The target is the urease accessory protein UreE from Nitrospinota bacterium, or possibly one domain of it: MMIVVEEIRGKLSGNETRRVERVSLGWEDRLRSRQRVKSDCGTEIGIALPTGGVLREGDILFEDEERVVAVFAIDEDVLALHADSGAELARITYQVGNRHAPVSIGEGRVLTPYDSVIEEYFRKKNVRCERTREPFTHDFGAFHSHRH

The starting nanobody, numbered sequentially along its chain: QVQLVESGGGSVQAGGSLRLSCAASGNISSNYLMGWFRQAPGKEREGVAALFSRLGLTYYADSVKGRFTVSLDNAKNTVYLQMNSLKPEDTALYYCAAEKLTGSFRFLSVESYSYWGQGTQVTVSA

Co-folded model of the target and the binder:
């Protein structure tokens, strides 16, 4: 019988003594309110959140006396765009968004999933670009999901 | 492969403080579970504290809560254990441990960690 998740009732915490099982998801999958997923141990889970519901890292999908099954972000291929000021950060963020690309906005940099065309554009504008592997979350993904 | 080197151990009187350091080779920041363990003579190795920095999660054994603090300095690739209000019962060889999370794990279980340092001795006198 497949576990079905209709709401998120908790977050992984510092009190957890049970075995933690990982459901490892990329950023796009974390925005899907309805999907089938597997934990890294093979546990099958049906996600059936209300429309606009999203998964966040640390969300508990299932728990019993022996284990807690929780959401973890995978490392993804991302482009980091570095900024030396808030004004520059804002301009970079706007330009990425204007291309309809997702963004994650941090201190002194913006992340977007790697795209060589975006990289070339910003390099020509003398923006410091770095291709790296790290977790990604679209800062406006939950907002878009609510509009469906 | 991750290599871990502990330092900062020593002797201190009860009520004193020590800060242990664990220098790591490679980048351990966001993808690793970091742990501090200890082993007193004649006892089994036990979990003291764990850190999963990506989620801002810190975990402490009940015996050290409120007295010990685990932290990470990303720039130095170093994990710290600040030990305050030390008691003679805290006397042990302290180990730093690390694991790149895959599958399942337990935060304070020795079996969840693959990489270990050599240990640093902490001795707390009455």
């Amino acid at each position: 019988m497949m576990i079905v998740v209709e709401e998120i009732r908790g977050k992984l915490s510092g009190n957890e003594t049970r075995r933690v099982e990982r459901v490892s998801l990329g950023w796009e999958d974390r925005l899907r309110s309805r999907q089938r997923v597997k934990s890294d141990c093979g546990t099958e889970i049906g996600i059936a959140l209300p429309t606009g519901g999203v998964l966040r890292e640390g969300d508990i999908l299932f728990e019993d006396e022996e284990r807690v099954v929780a959401v973890f972000a995978i490392d993804e291929d991302v482009l980091a765009l570095h900024a030396d000021s808030g004004a520059e950060l804002a301009r970079i963020t706007y330009q990425v968004g204007n291309r309809h690309a997702p963004v994650s906005i941090g201190e002194g940099r913006v992340l977007t999933p790697y795209d060589s065309v975006i990289e070339e554009y910003f390099r020509k504008k003398n923006v410091r670009c770095e291709r790296t592997r790290e977790p990604f979350t679209h800062d406006f993904g939950a907002f878009h999901s609510h509009r469906h | 492969q991750v290599q871990l080197v502990e330092s900062g151990g020593g002797s201190v009187q009860a009520g004193g403080s020590l800060r242990l350091s664990c220098a790591a080779s490679g980048n351990i920041s966001s993808n690793y579970l970091m742990g501090w363990f200890r082993q007193a003579p004649g006892k089994e190795r036990e979990g003291v504290a764990a850190l999963f920095s990506r989620l801002g999660l810190t975990y402490y054994a009940d015996s050290v809560k409120g007295r010990f603090t685990v932290s990470l300095d990303n720039a130095k690739n170093t994990v710290y254990l600040q030990m305050n209000s030390l008691k003679p019962e805290d006397t042990a060889l302290y180990y730093c441990a690390a694991e790149k999370l895959t599958g399942s794990f337990r935060f304070l279980s020795v079996e969840s960690y693959s990489y270990w340092g050599q240990g640093t001795q902490v001795t707390v006198s009455a």

Every structure and effect described here comes from computer prediction rather than measurement.

## Mutant 1: positions 105 and 107

In the nanobody's CDR3, phenylalanine 105 goes to valine and phenylalanine 107 to tyrosine. Phe105 lies against target Val20, Arg22 and Phe72 and forms a backbone-to-backbone hydrogen bond with Val20, while Phe107 only grazes target Ser13, Glu16 and Val20.

Computed binding goes down sharply, and the mutant has no reliable placement on the target. Losing the well-packed ring at 105 is the likelier cause, though the mutations are not separated.

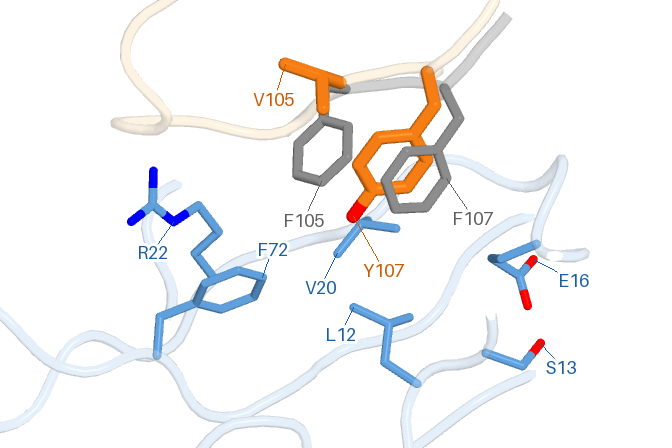
Phenylalanine 105 to valine and phenylalanine 107 to tyrosine near target Val20, Arg22 and Phe72, with old side chains gray, new ones orange and target residues blue. In every panel, a dashed line is a polar contact in that particular model; only those that persist from model to model count as bonds in the text.

## Mutant 2: position 105

Phenylalanine 105 goes to methionine, changing only the side chain that rests on target Val20, Arg22 and Phe72.

Again computed binding falls steeply, with no dependable pose. Methionine is hydrophobic and fairly large, so the site probably needs the flat, rigid ring as well.

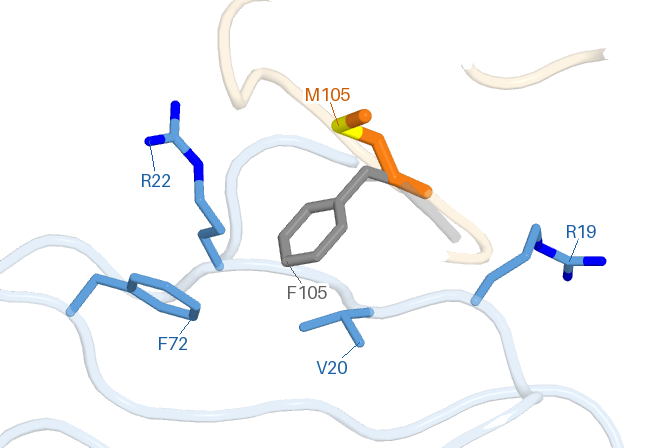
Phenylalanine 105 to methionine, with target Arg19, Val20, Arg22 and Phe72.

## Mutant 3: positions 57 and 107

Leucine 57 to phenylalanine in CDR2 is paired with phenylalanine 107 to alanine. Leu57 sits against Leu12 in a target loop, and Phe107 is at the fringe of the interface.

The pair sends computed binding far down and leaves the docking uncertain. A ring at 57 may crowd the loop, but this mutant alone cannot assign the blame.

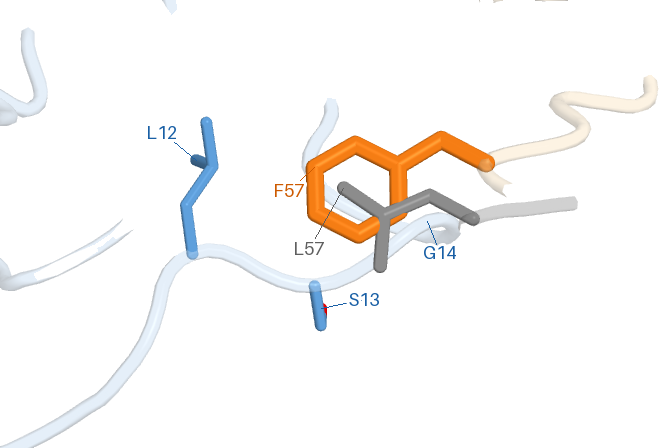
Leucine 57 to phenylalanine, with target Leu12, Ser13 and Gly14.

## Mutant 4: position 107

Phenylalanine 107 to glycine removes the side chain that brushes target Ser13, Glu16 and Val20.

Computed binding holds about level, and the template stays. Gly107 makes no steady contact. Binder Leu55 now meets target Gly58 and binder Lys100 pairs with target Asp75, while binder Arg54 loses its bonds to Asp75 and the Ala73 backbone. The ring at 107 appears dispensable, which points to position 57 in the previous mutant.

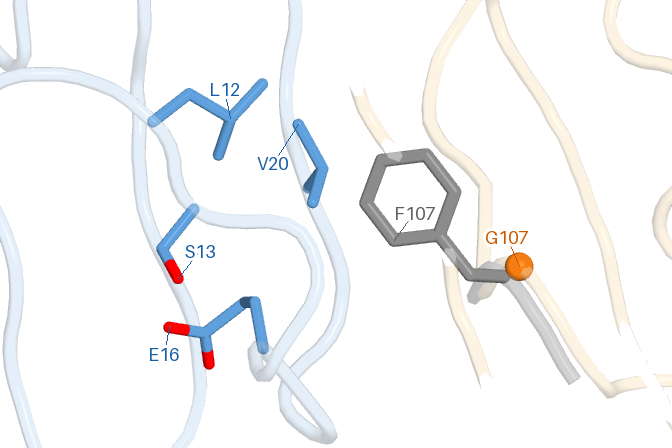
Phenylalanine 107 to glycine, with target Leu12, Ser13, Glu16 and Val20.

## Mutant 5: position 31

In CDR1, asparagine 31 goes to histidine. The asparagine only just reaches target Asp75.

There is little change in computed binding, and the mutation is not kept. His31 skims target Glu134 and Pro135, apparently too lightly to matter. Binder Lys100 again replaces Arg54 as the partner of target Asp75, and the contacts of Arg54 with target Ala73 and of binder Phe52 with target Phe72 lapse.

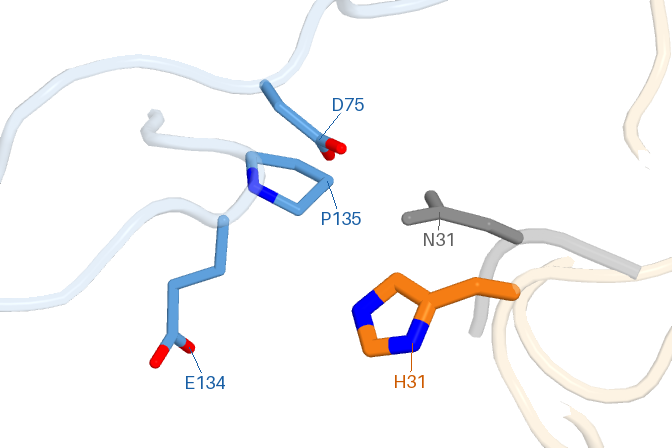
Asparagine 31 to histidine, with target Asp75, Glu134 and Pro135.

## Mutant 6: position 54

Arginine 54 goes to valine in CDR2. The arginine forms salt bridges with target Glu57 and Asp75, hydrogen-bonds to the Ala73 backbone and leans on Pro135, though it also lies near the positive Arg22.

Computed binding drops heavily, and no convincing complex emerges. Valine has neither the reach nor the charge for these acidic partners, a loss that seems to outweigh any relief of repulsion.

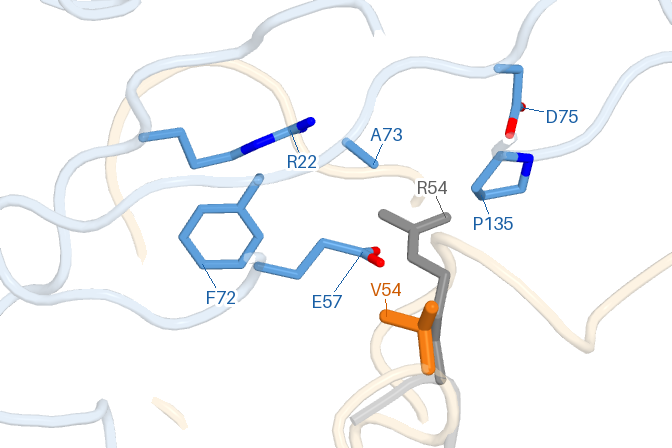
Arginine 54 to valine, with target Arg22, Glu57, Ala73, Asp75 and Pro135.

## Mutant 7: position 31

Asparagine 31 to serine shortens the residue that sits in marginal contact with target Asp75.

Computed binding goes up, and this mutant becomes the template. Ser31 hydrogen-bonds to Asp75, while binder Arg54 gives up its salt bridge to that residue. A small hydroxyl probably meets the carboxylate at a better distance or angle than asparagine or histidine can.

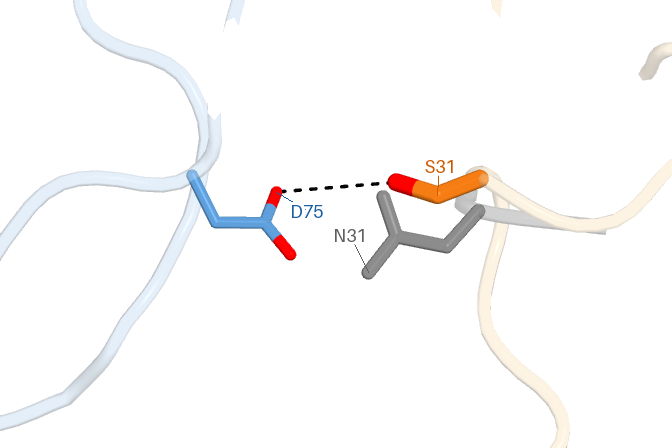
Asparagine 31 to serine, with target Asp75.

## Mutant 8: positions 101 and 105

Leucine 101 to tyrosine comes with phenylalanine 105 to aspartate. Both original CDR3 residues touch target Arg22 and Phe72; Leu101 also bonds to Arg22 through its backbone, and Phe105 to Val20.

The result is a large fall in computed binding, without a trustworthy pose. Aspartate might seem a match for Arg22, but it would put a charge against Val20 and Phe72. Tyrosine's share of the loss is unknown.

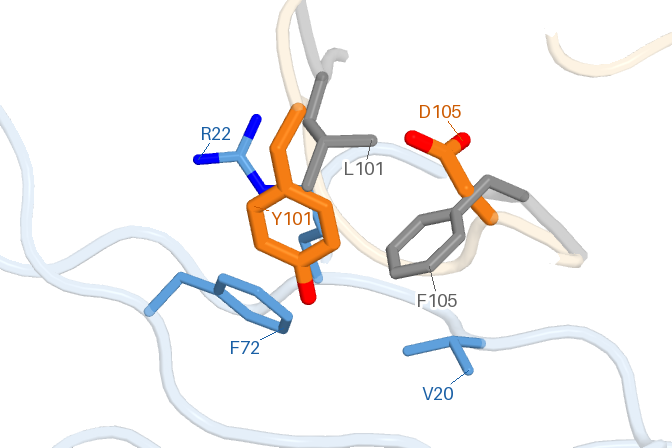
Leucine 101 to tyrosine and phenylalanine 105 to aspartate, laid onto the earlier design's pose beside target Val20, Arg22 and Phe72.

## Mutant 9: positions 55 and 57

Leucine 55 goes to asparagine and leucine 57 to isoleucine. In the template, Leu55 rests on target Glu57, and Leu57 on target Leu12 and Ser13.

Computed binding is much lower, and the nanobody's position is unresolved. Asparagine gives up nonpolar surface and isoleucine branches closer to the backbone; either could spoil the CDR2 fit.

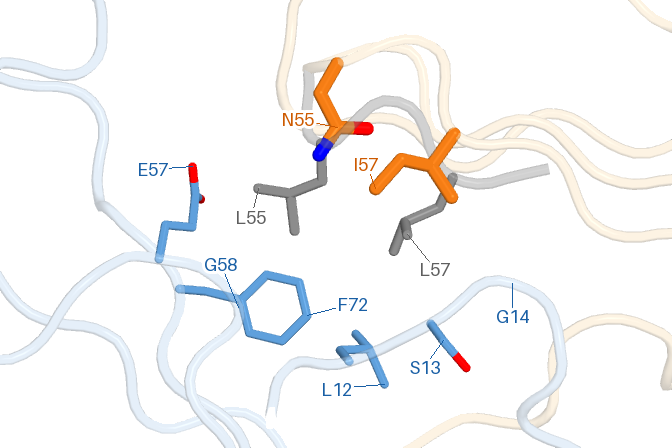
Leucine 55 to asparagine and leucine 57 to isoleucine, overlaid on the earlier design's pose near target Leu12, Ser13, Glu57 and Phe72.

## Mutant 10: positions 31 and 105

Serine 31 to glycine is combined with phenylalanine 105 to aspartate. Ser31 supplies the hydrogen bond to target Asp75, and Phe105 covers target Val20, Arg22 and Phe72.

Down goes computed binding, by a wide margin, with no settled pose. The earlier results at 105 suggest that the aspartate is enough to explain this, so little is learned about glycine at 31.

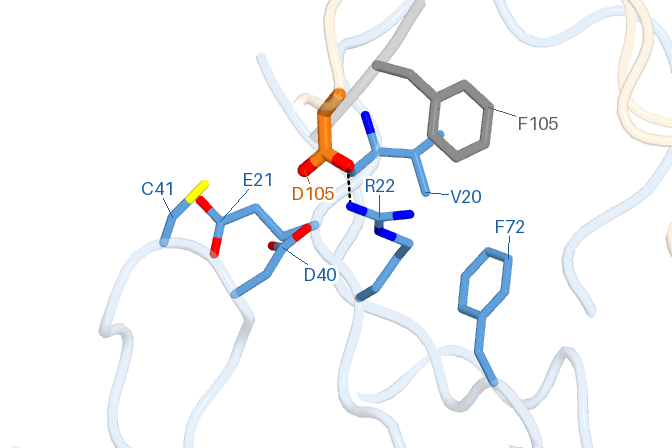
Phenylalanine 105 to aspartate, with target Val20, Glu21, Arg22 and Phe72.

## Mutant 11: positions 52 and 107

Phenylalanine 52 goes to leucine and phenylalanine 107 to alanine. Phe52, in CDR2, contacts target Phe72, while Phe107 lightly touches target Ser13, Glu16 and Val20.

Computed binding rises, and both mutations enter the template. Leu52 keeps the Phe72 contact and binder Leu55 now joins it, while Ala107 has no stable partner and binder Tyr59 loses a contact with target Asn15. The smaller leucine may let CDR2 settle around Phe72, but neither mutation is tested alone.

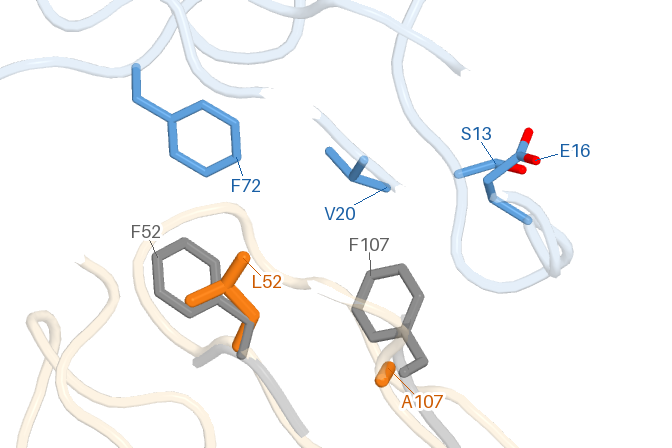
Phenylalanine 52 to leucine and phenylalanine 107 to alanine, with target Ser13, Glu16, Val20 and Phe72.

## Mutant 12: position 55

Leucine 55 to serine alters a residue that now spans target Glu57 and Phe72.

A steep decline in computed binding follows, and no pose is well supported. Serine is probably too short and polar to cover Phe72. With the earlier asparagine mutant, this suggests that 55 needs hydrophobic bulk despite its acidic neighbour.

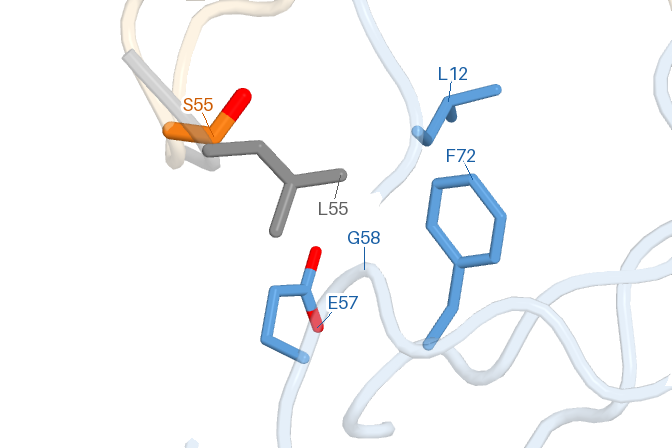
Leucine 55 to serine, with target Leu12, Glu57, Gly58 and Phe72.

## Mutant 13: positions 104 and 105

Serine 104 goes to alanine and phenylalanine 105 to alanine. Ser104 lies along target Arg19 and Glu21, next to Phe105's seat on Val20, Arg22 and Phe72.

Computed binding goes down a long way, and the complex is not reliably modelled. Removal of the ring is the probable cause and masks any effect at 104.

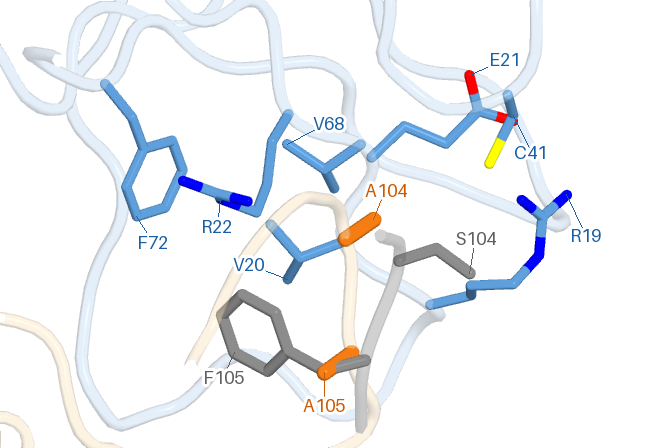
Serine 104 to alanine and phenylalanine 105 to alanine, placed on the earlier design's pose with target Arg19, Val20, Glu21, Arg22 and Phe72.

## Mutant 14: positions 99 and 104

Glutamate 99 to valine accompanies serine 104 to proline, both in CDR3. Glu99 has no lasting target contact, and Ser104 touches target Arg19 and Glu21.

This time computed binding goes up, and the template takes both mutations. Pro104 retains serine's contacts and adds target Asp40 and Cys41, although binder Arg106 ends up near the like-charged target Arg19. Proline may both fill space and stiffen the loop. Val99 stays off the target, but an indirect contribution cannot be excluded.

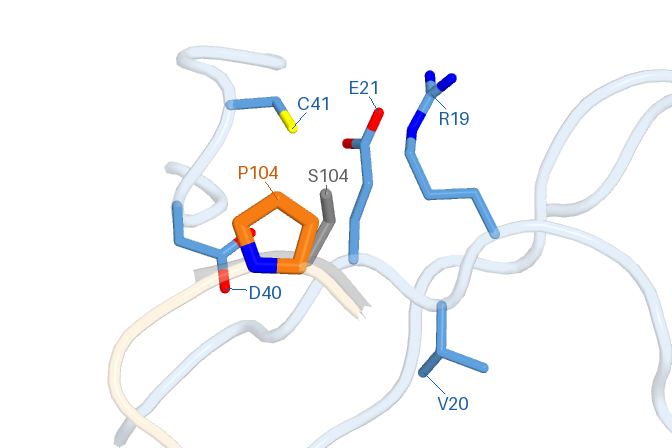
Serine 104 to proline, with target Arg19, Glu21, Asp40 and Cys41.

## Mutant 15: position 112

Serine 112, a CDR3 residue with no steady hold on the target, goes to threonine.

Computed binding is essentially unchanged, so the template keeps serine. Thr112 also finds no partner, as might be expected of a conservative swap outside the interface.

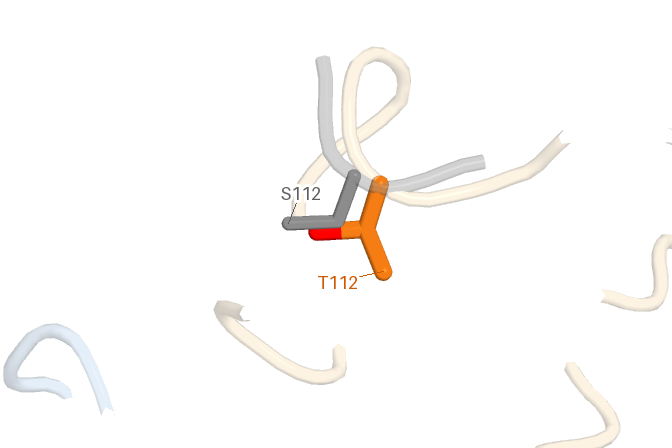
Serine 112 to threonine, with no target residue close enough to draw.

## Mutant 16: position 101

Leucine 101 goes to tryptophan. The leucine presses against target Arg22 and hydrogen-bonds to it through its own backbone.

The mutation lowers computed binding greatly and leaves no credible pose. Tryptophan can stack on arginine, but here it may be too bulky for the loop to keep its backbone in place. The earlier tyrosine mutant is consistent with that reading.

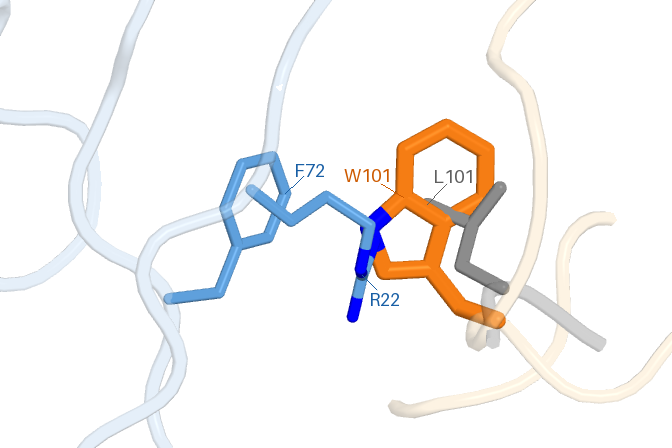
Leucine 101 to tryptophan, with target Arg22 and Phe72.

## Mutant 17: positions 59 and 104

Tyrosine 59 goes to histidine and proline 104 to methionine. Tyr59, in CDR2, lies over target Gly14, and Pro104 nestles among target Arg19, Glu21, Asp40 and Cys41.

Computed binding sinks far below the template's, with the docking in doubt. Methionine is long and flexible where serine and proline are compact, and histidine offers Gly14 a smaller ring. Either could be responsible.

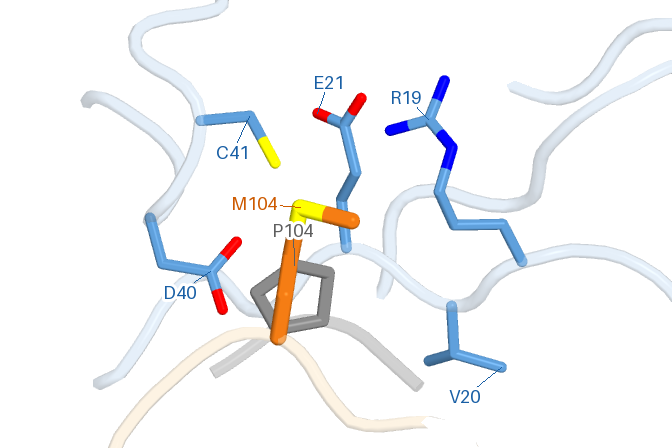
Proline 104 to methionine, with target Arg19, Glu21, Asp40 and Cys41.

## Mutant 18: positions 54 and 102

Arginine 54 to valine is joined by threonine 102 to tryptophan. Arg54 engages target Glu57, the Ala73 backbone and Pro135, while the Thr102 backbone bonds to target Arg22.

Computed binding goes down markedly, and no firm placement is found. Valine at 54 did as much by itself in an earlier template, so tryptophan at 102 cannot be judged.

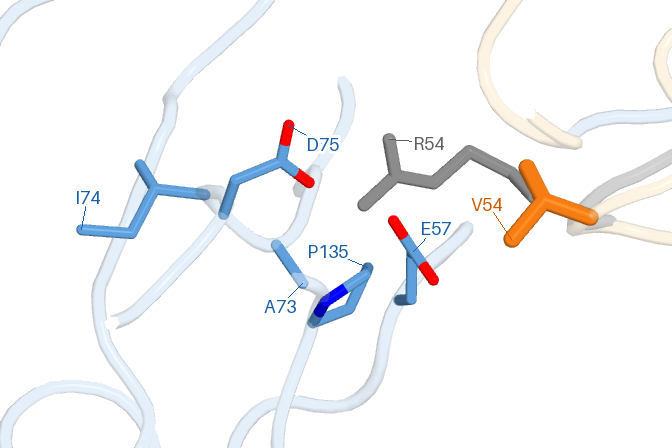
Arginine 54 to valine, superposed on the earlier design's pose with target Glu57, Ala73, Asp75 and Pro135.

## The resulting design

The best design is mutant 14, which carries asparagine 31 to serine, phenylalanine 52 to leucine, glutamate 99 to valine, serine 104 to proline and phenylalanine 107 to alanine. Its computed binding is far above the starting nanobody's, and its interface is predicted with confidence.

Its sequence: QVQLVESGGGSVQAGGSLRLSCAASGNISSSYLMGWFRQAPGKEREGVAALLSRLGLTYYADSVKGRFTVSLDNAKNTVYLQMNSLKPEDTALYYCAAVKLTGPFRALSVESYSYWGQGTQVTVSA

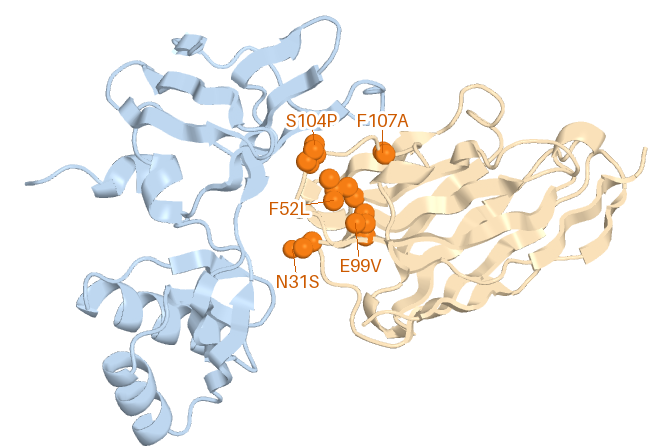
The whole final complex, with the target pale blue, the binder pale orange and side chains that differ from the start as orange spheres.

## What UreE wants from a binder

The predictions favor a CDR3 that follows the target strand from Arg19 to Arg22. Binder Phe105 pairs its backbone with target Val20 and sets its ring against Val20, Arg22 and Phe72, while the backbones of binder Leu101, Thr102 and Gly103 all bond to Arg22. Leucine suits 101, and compact proline at 104 reaches target Asp40 and Cys41.

In CDR2, they favor arginine at 54 for target Glu57 and the Ala73 backbone, and leucine at 55 for Glu57 and Phe72. Binder Leu57 and Tyr59 cover the target loop from Leu12 to Gly14, though neither is mutated alone. Serine at 31 and leucine at 52 come with predicted gains, but their contacts are not among the final model's main ones. Position 107 needs no large side chain, and 112 tolerates threonine.

The predictions argue against replacing Phe105, even with another hydrophobic residue, and against removing the arginine at 54, putting a small polar residue at 55 or placing a bulky ring at 101.